The target is the toxin RelE.

Target sequence: MSDAPTDSPAPYRVEVASPARRDLQRLPSRIVHAVIEFISGPLAGNPHRLSKPLRNDLAGLHSARRGDYRVLLRIDDPNHTIVVVRIDHRAHAYRT

Starting nanobody, numbered sequentially along the chain: QVQLQESGGGLVQAGGSLRLSCAASERNDSINIMGWFRQGPGKEREFAAAIVWLTGKTYYADSVKGRFTISRDNDKNTVYLQMNSLKPDDTAVYYCAASRSLLIPFIRPAEIYDYWGQGTQVTVSS

In silico complex, binder last:
């Protein structure tokens, strides 16, 4: 018997794509822990509220801010999953 | 196609120790959490321990805190469960599990885990 908390909307599953995993490996440990807490907690709980859709070359992605770092993600509502694709400084989030 | 293989189970006397290992059959950049569950005779499968791969942070069921230690070897895609001060109540089939999700608040429920090993028997005699 195992249930998600019943007092709130079910959080999204959180997946981390290879580019974002590599981004995390390049960040200081304190920042990695903070980003993971953000993406696995608040962001997973309400990704549409805590992120904004991007346009142009980044259409289909969303951006959520965590201090000086931004999280780029895809929100897959049919599968109730967010996929974090990049984690970078806000000015660098549009680089490949 | 992650396949998990447990090893290290066996028969041990109360107060003794065992170390379980779980090797992933292939590197998989999508695995974010690995852990151990156990199922005793006539009981439901229950959470024992888990580790977040990217940070090394560990989580334990209250029943095993202080006696069990989960650890990882990044180079071998392997997690270990060191079990000390074993009690007859620890007798169970121990399952390795892995999740593609990094949804840490749900690290204890079995539903978040996508891959499961076949299990290894641990028997603790009085």

All structures and binding outcomes described here are computational predictions, and none has been measured.

## Variant 1: I31D

The replacement I31D, in the nanobody's CDR1, made predicted affinity much lower than that of the starting design. I31 had only grazed target R21, and with aspartate the complex could not be modelled reliably. An acid near an arginine may look attractive, but the isoleucine may have been supporting the loop's shape. The starting design remained the current lead.

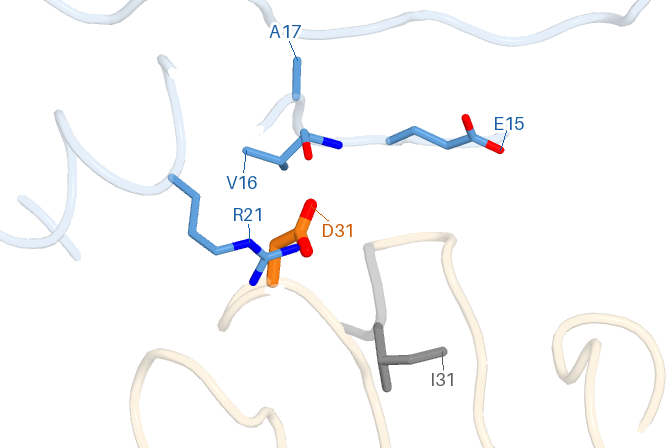
I31D laid onto the earlier pose near target E15, V16, A17 and R21, with the old side chain gray, the new one orange and target residues blue. These views use one predicted model apiece and draw its polar contacts as dashes; the text follows the consensus of the predictions, so the two can differ.

## Variant 2: I112T

I112T, in CDR3, was disfavored by the calculation. I112 had made only marginal contact with target R13, yet the smaller, more polar threonine left the binding pose uncertain. So slight a contact does not explain the loss.

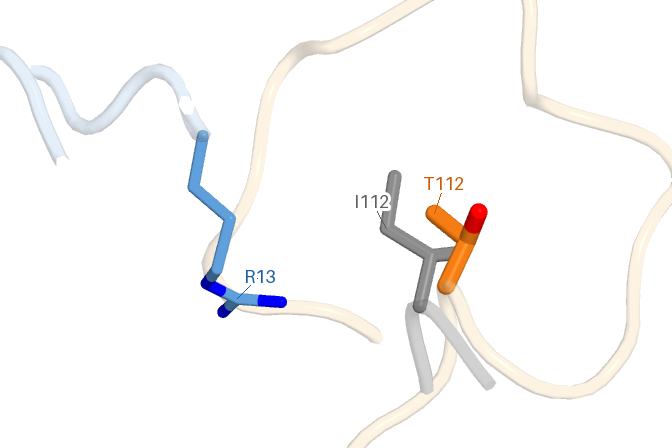
I112T beside target R13.

## Variant 3: P105Q

With P105Q in CDR3, the modelled interaction became much weaker. The proline had rested against S40 on a target helix, and the variant had no dependable pose. Proline restricts the backbone, so a flexible glutamine may have cost both the local fit and the shape of the loop.

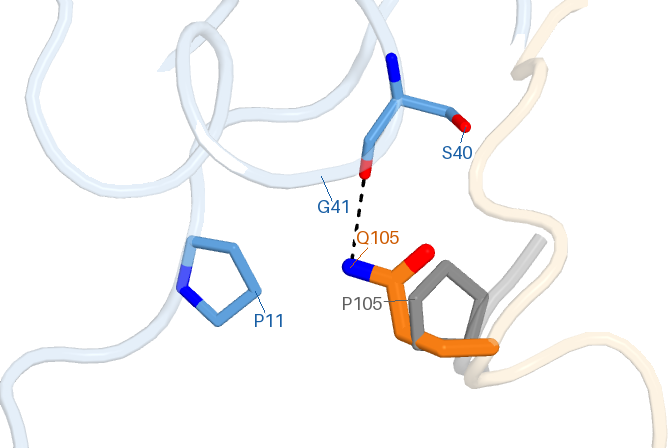
P105Q with target P11, S40 and G41.

## Variant 4: P109R

P109R, also in CDR3, raised predicted affinity and became the current lead. Neither proline nor arginine made a persistent contact with the target, so the contacts leave the gain unexplained. A change in loop conformation or overall charge is one possibility.

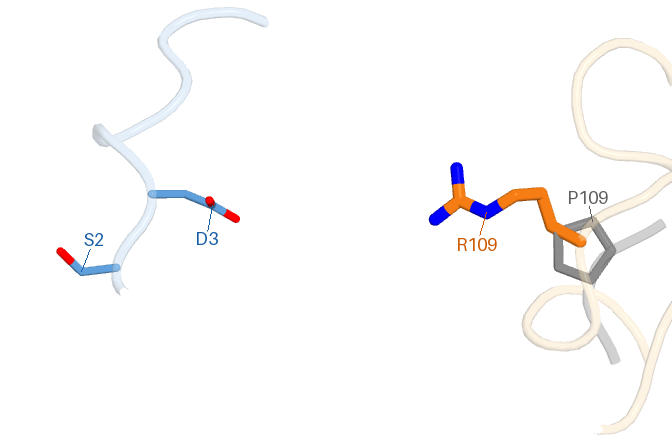
P109R with target S2 and D3.

## Variant 5: R100S

The CDR3 replacement R100S was inferior to the current lead by the score. R100 had formed a salt bridge with E15 on a target strand, whereas serine hydrogen-bonded to target R13. The new bond apparently did not make up for the lost charge pair, and arginine was retained.

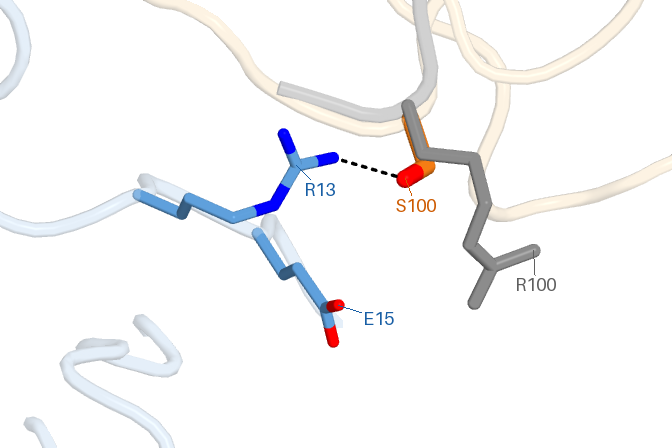
R100S with target R13 and E15.

## Variant 6: N32Q/L102W

Combining N32Q in CDR1 with L102W in CDR3 gave much lower predicted affinity. N32 had hydrogen-bonded to target R21. L102 had made a backbone-to-backbone hydrogen bond with target V14 while nestling against V14, I36 and I39. The variant could not be placed reliably. Both side chains grew and may have disturbed a close fit, but their effects cannot be separated.

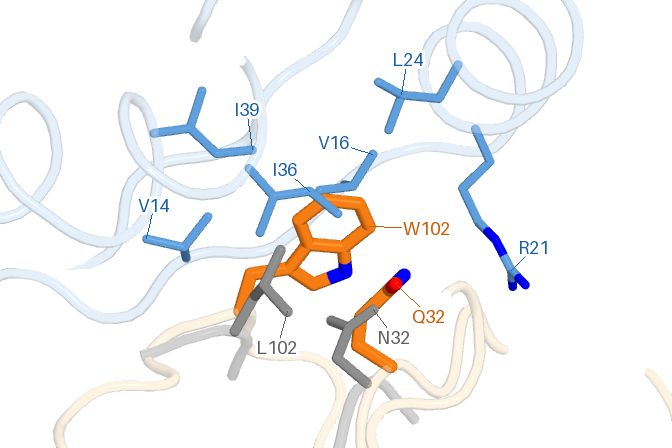
N32Q/L102W with target V14, V16, R21, L24, I36 and I39.

## Variant 7: N28D/L54F

The calculation favored N28D/L54F, in CDR1 and CDR2 respectively, and both replacements were carried forward. Binder position 28 had no lasting target contact before or after. In the previous lead, L54 lay against target I36, whereas F54 also reached R21 and L24. Broader coverage of this largely nonpolar helical surface is a plausible explanation, although a contribution from D28 cannot be excluded.

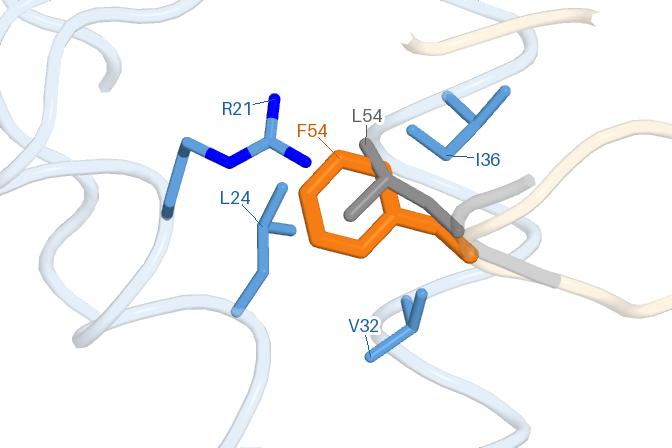
L54F with target R21, L24, V32 and I36.

## Variant 8: S101R/L103A

Predicted affinity fell sharply with S101R/L103A in CDR3. S101 had hydrogen-bonded to the backbone of target V14. Arginine lost that bond and lay against target R13, bringing positive charges together, while alanine gave up the contact of L103 with target P11.

Binder L102 gained contact with target S40, but binder R100 moved away from target R13, and the salt bridges from R100 to target E15 and from binder D114 to target R13 disappeared. Either replacement could have contributed to this disruption.

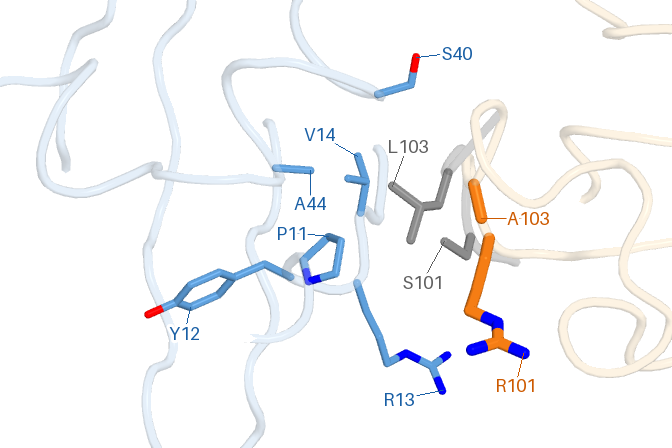
S101R/L103A with target P11, Y12, R13, V14, S40 and A44.

## Variant 9: S101W

S101W weakened the modelled interaction. Tryptophan lay against target R13 and E15 but lost the hydrogen bond to the V14 backbone. Binder L102 picked up target S40, while R100 lost its salt bridge to E15 and its proximity to R13, and L103 left target P11. The bulky ring seems to have displaced its neighbors.

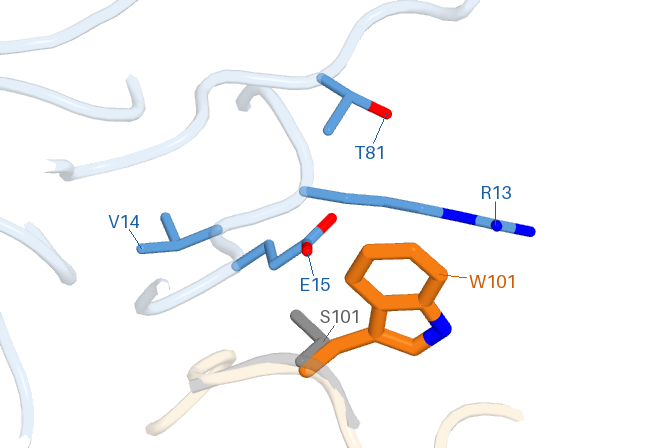
S101W with target R13, V14, E15 and T81.

## Variant 10: S101N

S101N made predicted affinity much higher and became the current lead. Like serine, asparagine hydrogen-bonded to the backbone of target V14, and it also settled against target R13. Its compact amide probably filled the space better while still satisfying the polar edge of the strand.

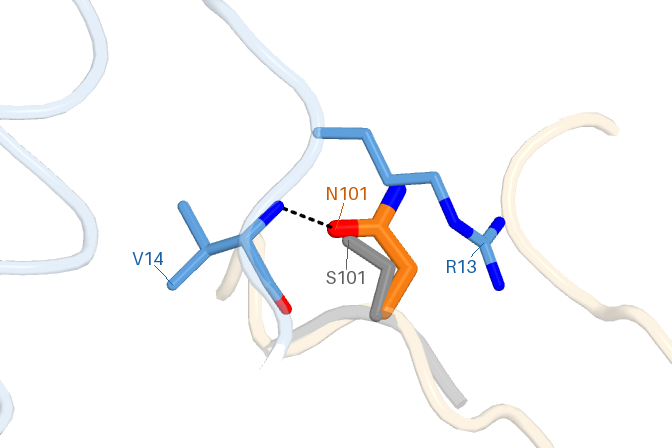
S101N with target R13 and V14.

## Variant 11: I31L

I31L left predicted affinity essentially unchanged, so the lead kept isoleucine. Both residues hydrogen-bonded to target R21 through their own backbone, an interaction that needs no particular side chain. Together with the aspartate result, this suggests that nonpolar character mattered more here than exact shape.

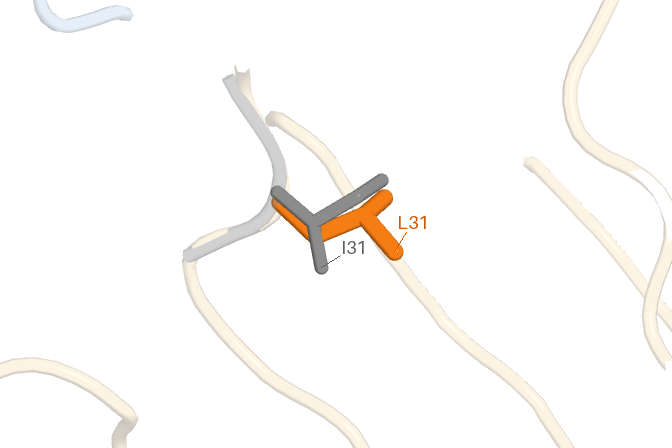
I31L, with no target residue close enough to be drawn.

## Variant 12: S30R

By the score, S30R in CDR1 was comparable to the current lead, and it was not adopted. Serine had brushed target R21, and arginine made only glancing contact with V16 and R21. Binder R100 no longer sat near the like-charged target R13, but this brought no evident net benefit.

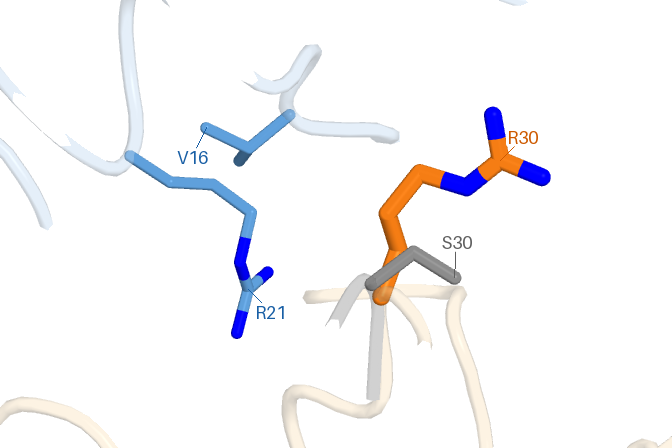
S30R with target V16 and R21.

## Variant 13: N101I

The calculation strongly disfavored N101I. Isoleucine kept contact with target R13, but its side chain could not hydrogen-bond to the V14 backbone. Binder D114 lost its salt bridge with R13, R100 moved away from R13, and P105 left target S40. Since isoleucine is close to asparagine in size, the polar group was probably what held this stretch in place.

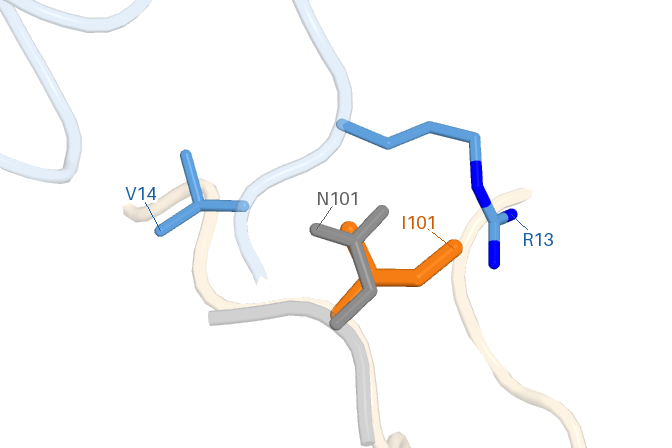
N101I with target R13 and V14.

## Variant 14: N32F

Predicted affinity was lower with N32F. The asparagine's hydrogen bond to target R21 gave way to ring contacts with V16 and R21. Binder S30 gained a hydrogen bond to R21, but I31 lost its backbone bond to that residue, and L102 lost contact with target I36. The added nonpolar surface apparently did not repay this rearrangement.

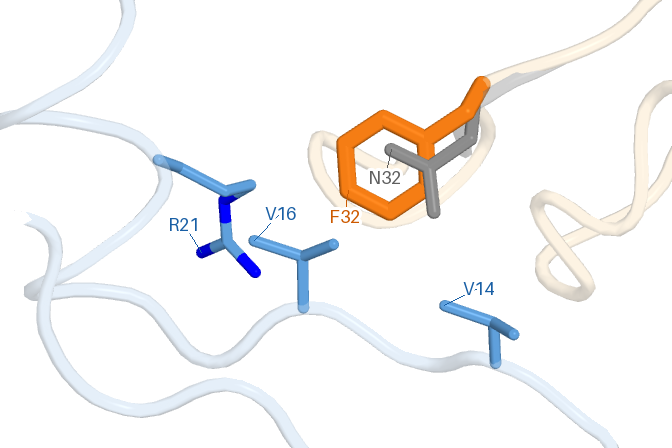
N32F with target V14, V16 and R21.

## Variant 15: I112W

I112W proved inferior by the score. The faint contact of isoleucine with target R13 vanished, and tryptophan found no stable partner on the target. With both a smaller and a larger residue disfavored, I112 may have served mainly to support CDR3, although the contacts do not establish this.

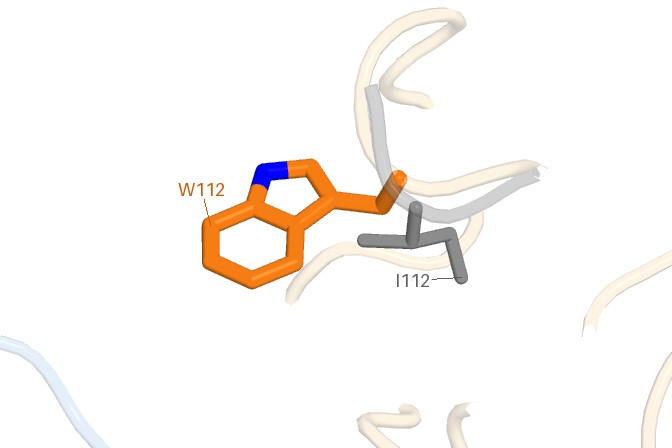
I112W, with no target residue close enough to be drawn.

## Variant 16: L102F

The modelled interaction was far weaker with L102F. Phenylalanine preserved the backbone hydrogen bond with target V14 and the contacts with V14, I36 and I39, and even added V16. These contacts do not account for the loss. The rigid ring may have crowded a site that leucine already filled, a reminder that touching more residues need not mean fitting better.

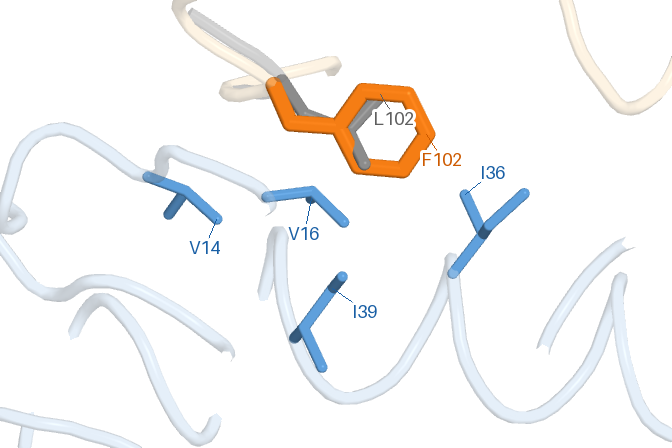
L102F with target V14, V16, I36 and I39.

## Variant 17: F54L/N101Y

F54L/N101Y lowered predicted affinity greatly. It removed the phenylalanine that covered target R21, L24 and I36, along with the asparagine that touched R13 and bonded to the V14 backbone. No trustworthy pose emerged. Earlier leads had accommodated L54, which casts suspicion on the bulky tyrosine, but that replacement was not tested alone.

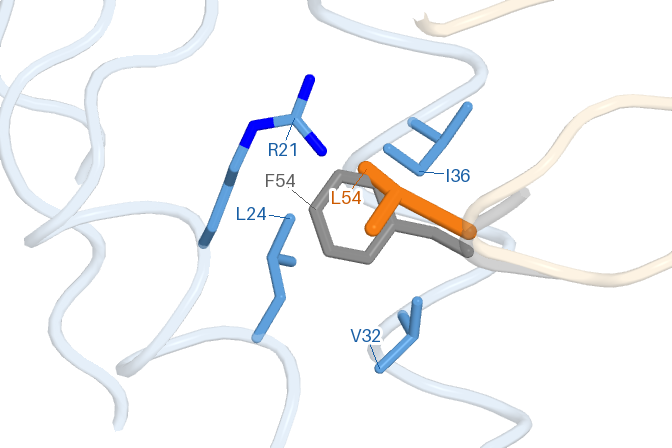
F54L with target R21, L24, V32 and I36.

## Variant 18: F54D/N101W

F54D/N101W was far inferior to the current lead by the score, and its binding pose was uncertain. Aspartate put a charge where phenylalanine had covered the nonpolar target residues L24 and I36. Tryptophan, already disfavored at binder position 101, replaced the amide that bonded to target V14. Either change could have been damaging.

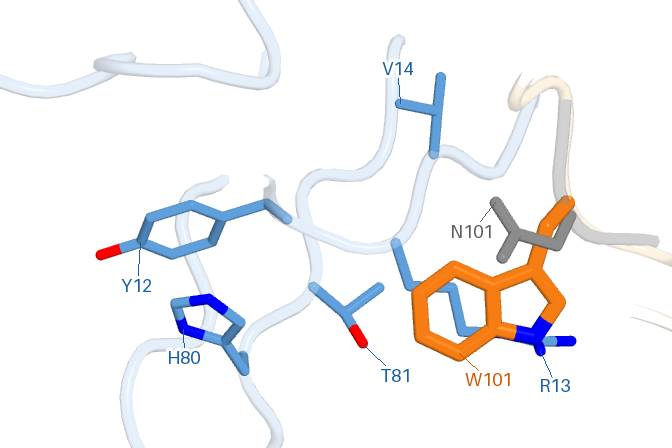
N101W laid onto the earlier pose near target Y12, R13, V14, H80 and T81.

## Variant 19: F106W

F106W, in CDR3, made no appreciable difference to predicted affinity. Both aromatic rings lay against P11 in a target loop, and the larger one found no new partner. The lead kept phenylalanine.

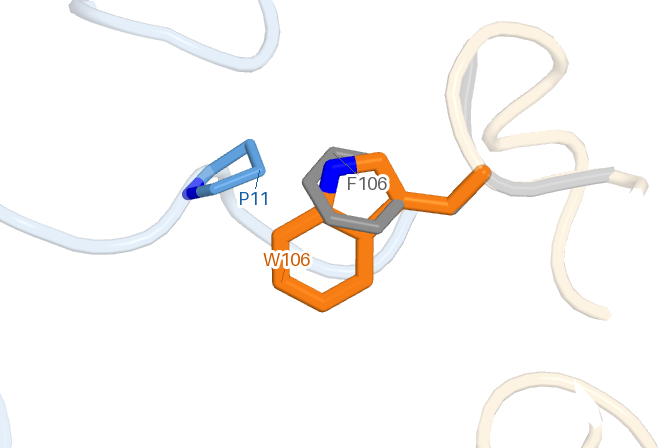
F106W beside target P11.

## The final design and the target's preferences

The best design overall carried N28D/L54F/S101N/P109R. Its predicted affinity was much higher than that of the starting nanobody, and its interface was modelled with confidence.

Final sequence: QVQLQESGGGLVQAGGSLRLSCAASERDDSINIMGWFRQGPGKEREFAAAIVWFTGKTYYADSVKGRFTISRDNDKNTVYLQMNSLKPDDTAVYYCAASRNLLIPFIRRAEIYDYWGQGTQVTVSS

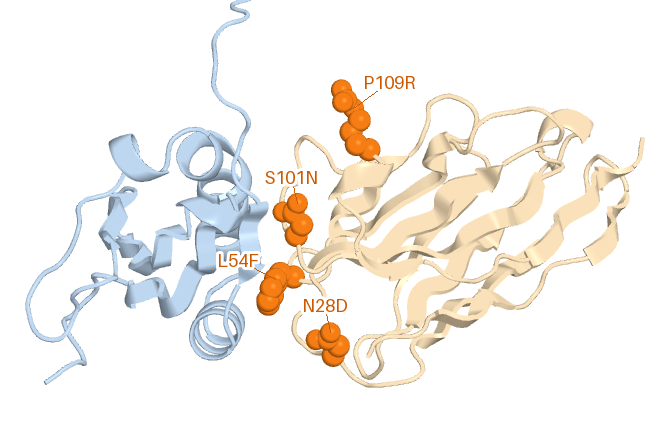
The final complex, with the target pale blue, the binder pale orange and side chains that differ from the start shown as orange spheres.

Along the target's R13–E15 strand, the predictions favor a compact hydrogen-bonding residue at binder position 101, with asparagine the best tested. They also favor leucine at 102, pairing with the V14 backbone and fitting against V14, I36 and I39. Binder R100 and D114 supply charges complementary to target E15 and R13, although D114 was never varied.

On the target's helices, the calculations favor an aromatic F54 over R21, L24 and I36, a preference seen only together with D28. Target R21 takes hydrogen bonds from binder N32 and the backbones of D29 and I31. Binder T55 meets target H33, I104 and P105 meet S40, and L103 and an aromatic residue at 106 cover P11. At the margins, the predictions favor R109 and I112 for reasons the contacts do not reveal.

The replacements to avoid, by these predictions, are bulky or purely nonpolar residues at binder position 101, aromatic rings at 32 or 102, aspartate at 31, and those that give up R100 or P105. Added bulk tends to be disfavored where it costs an existing hydrogen bond or salt bridge.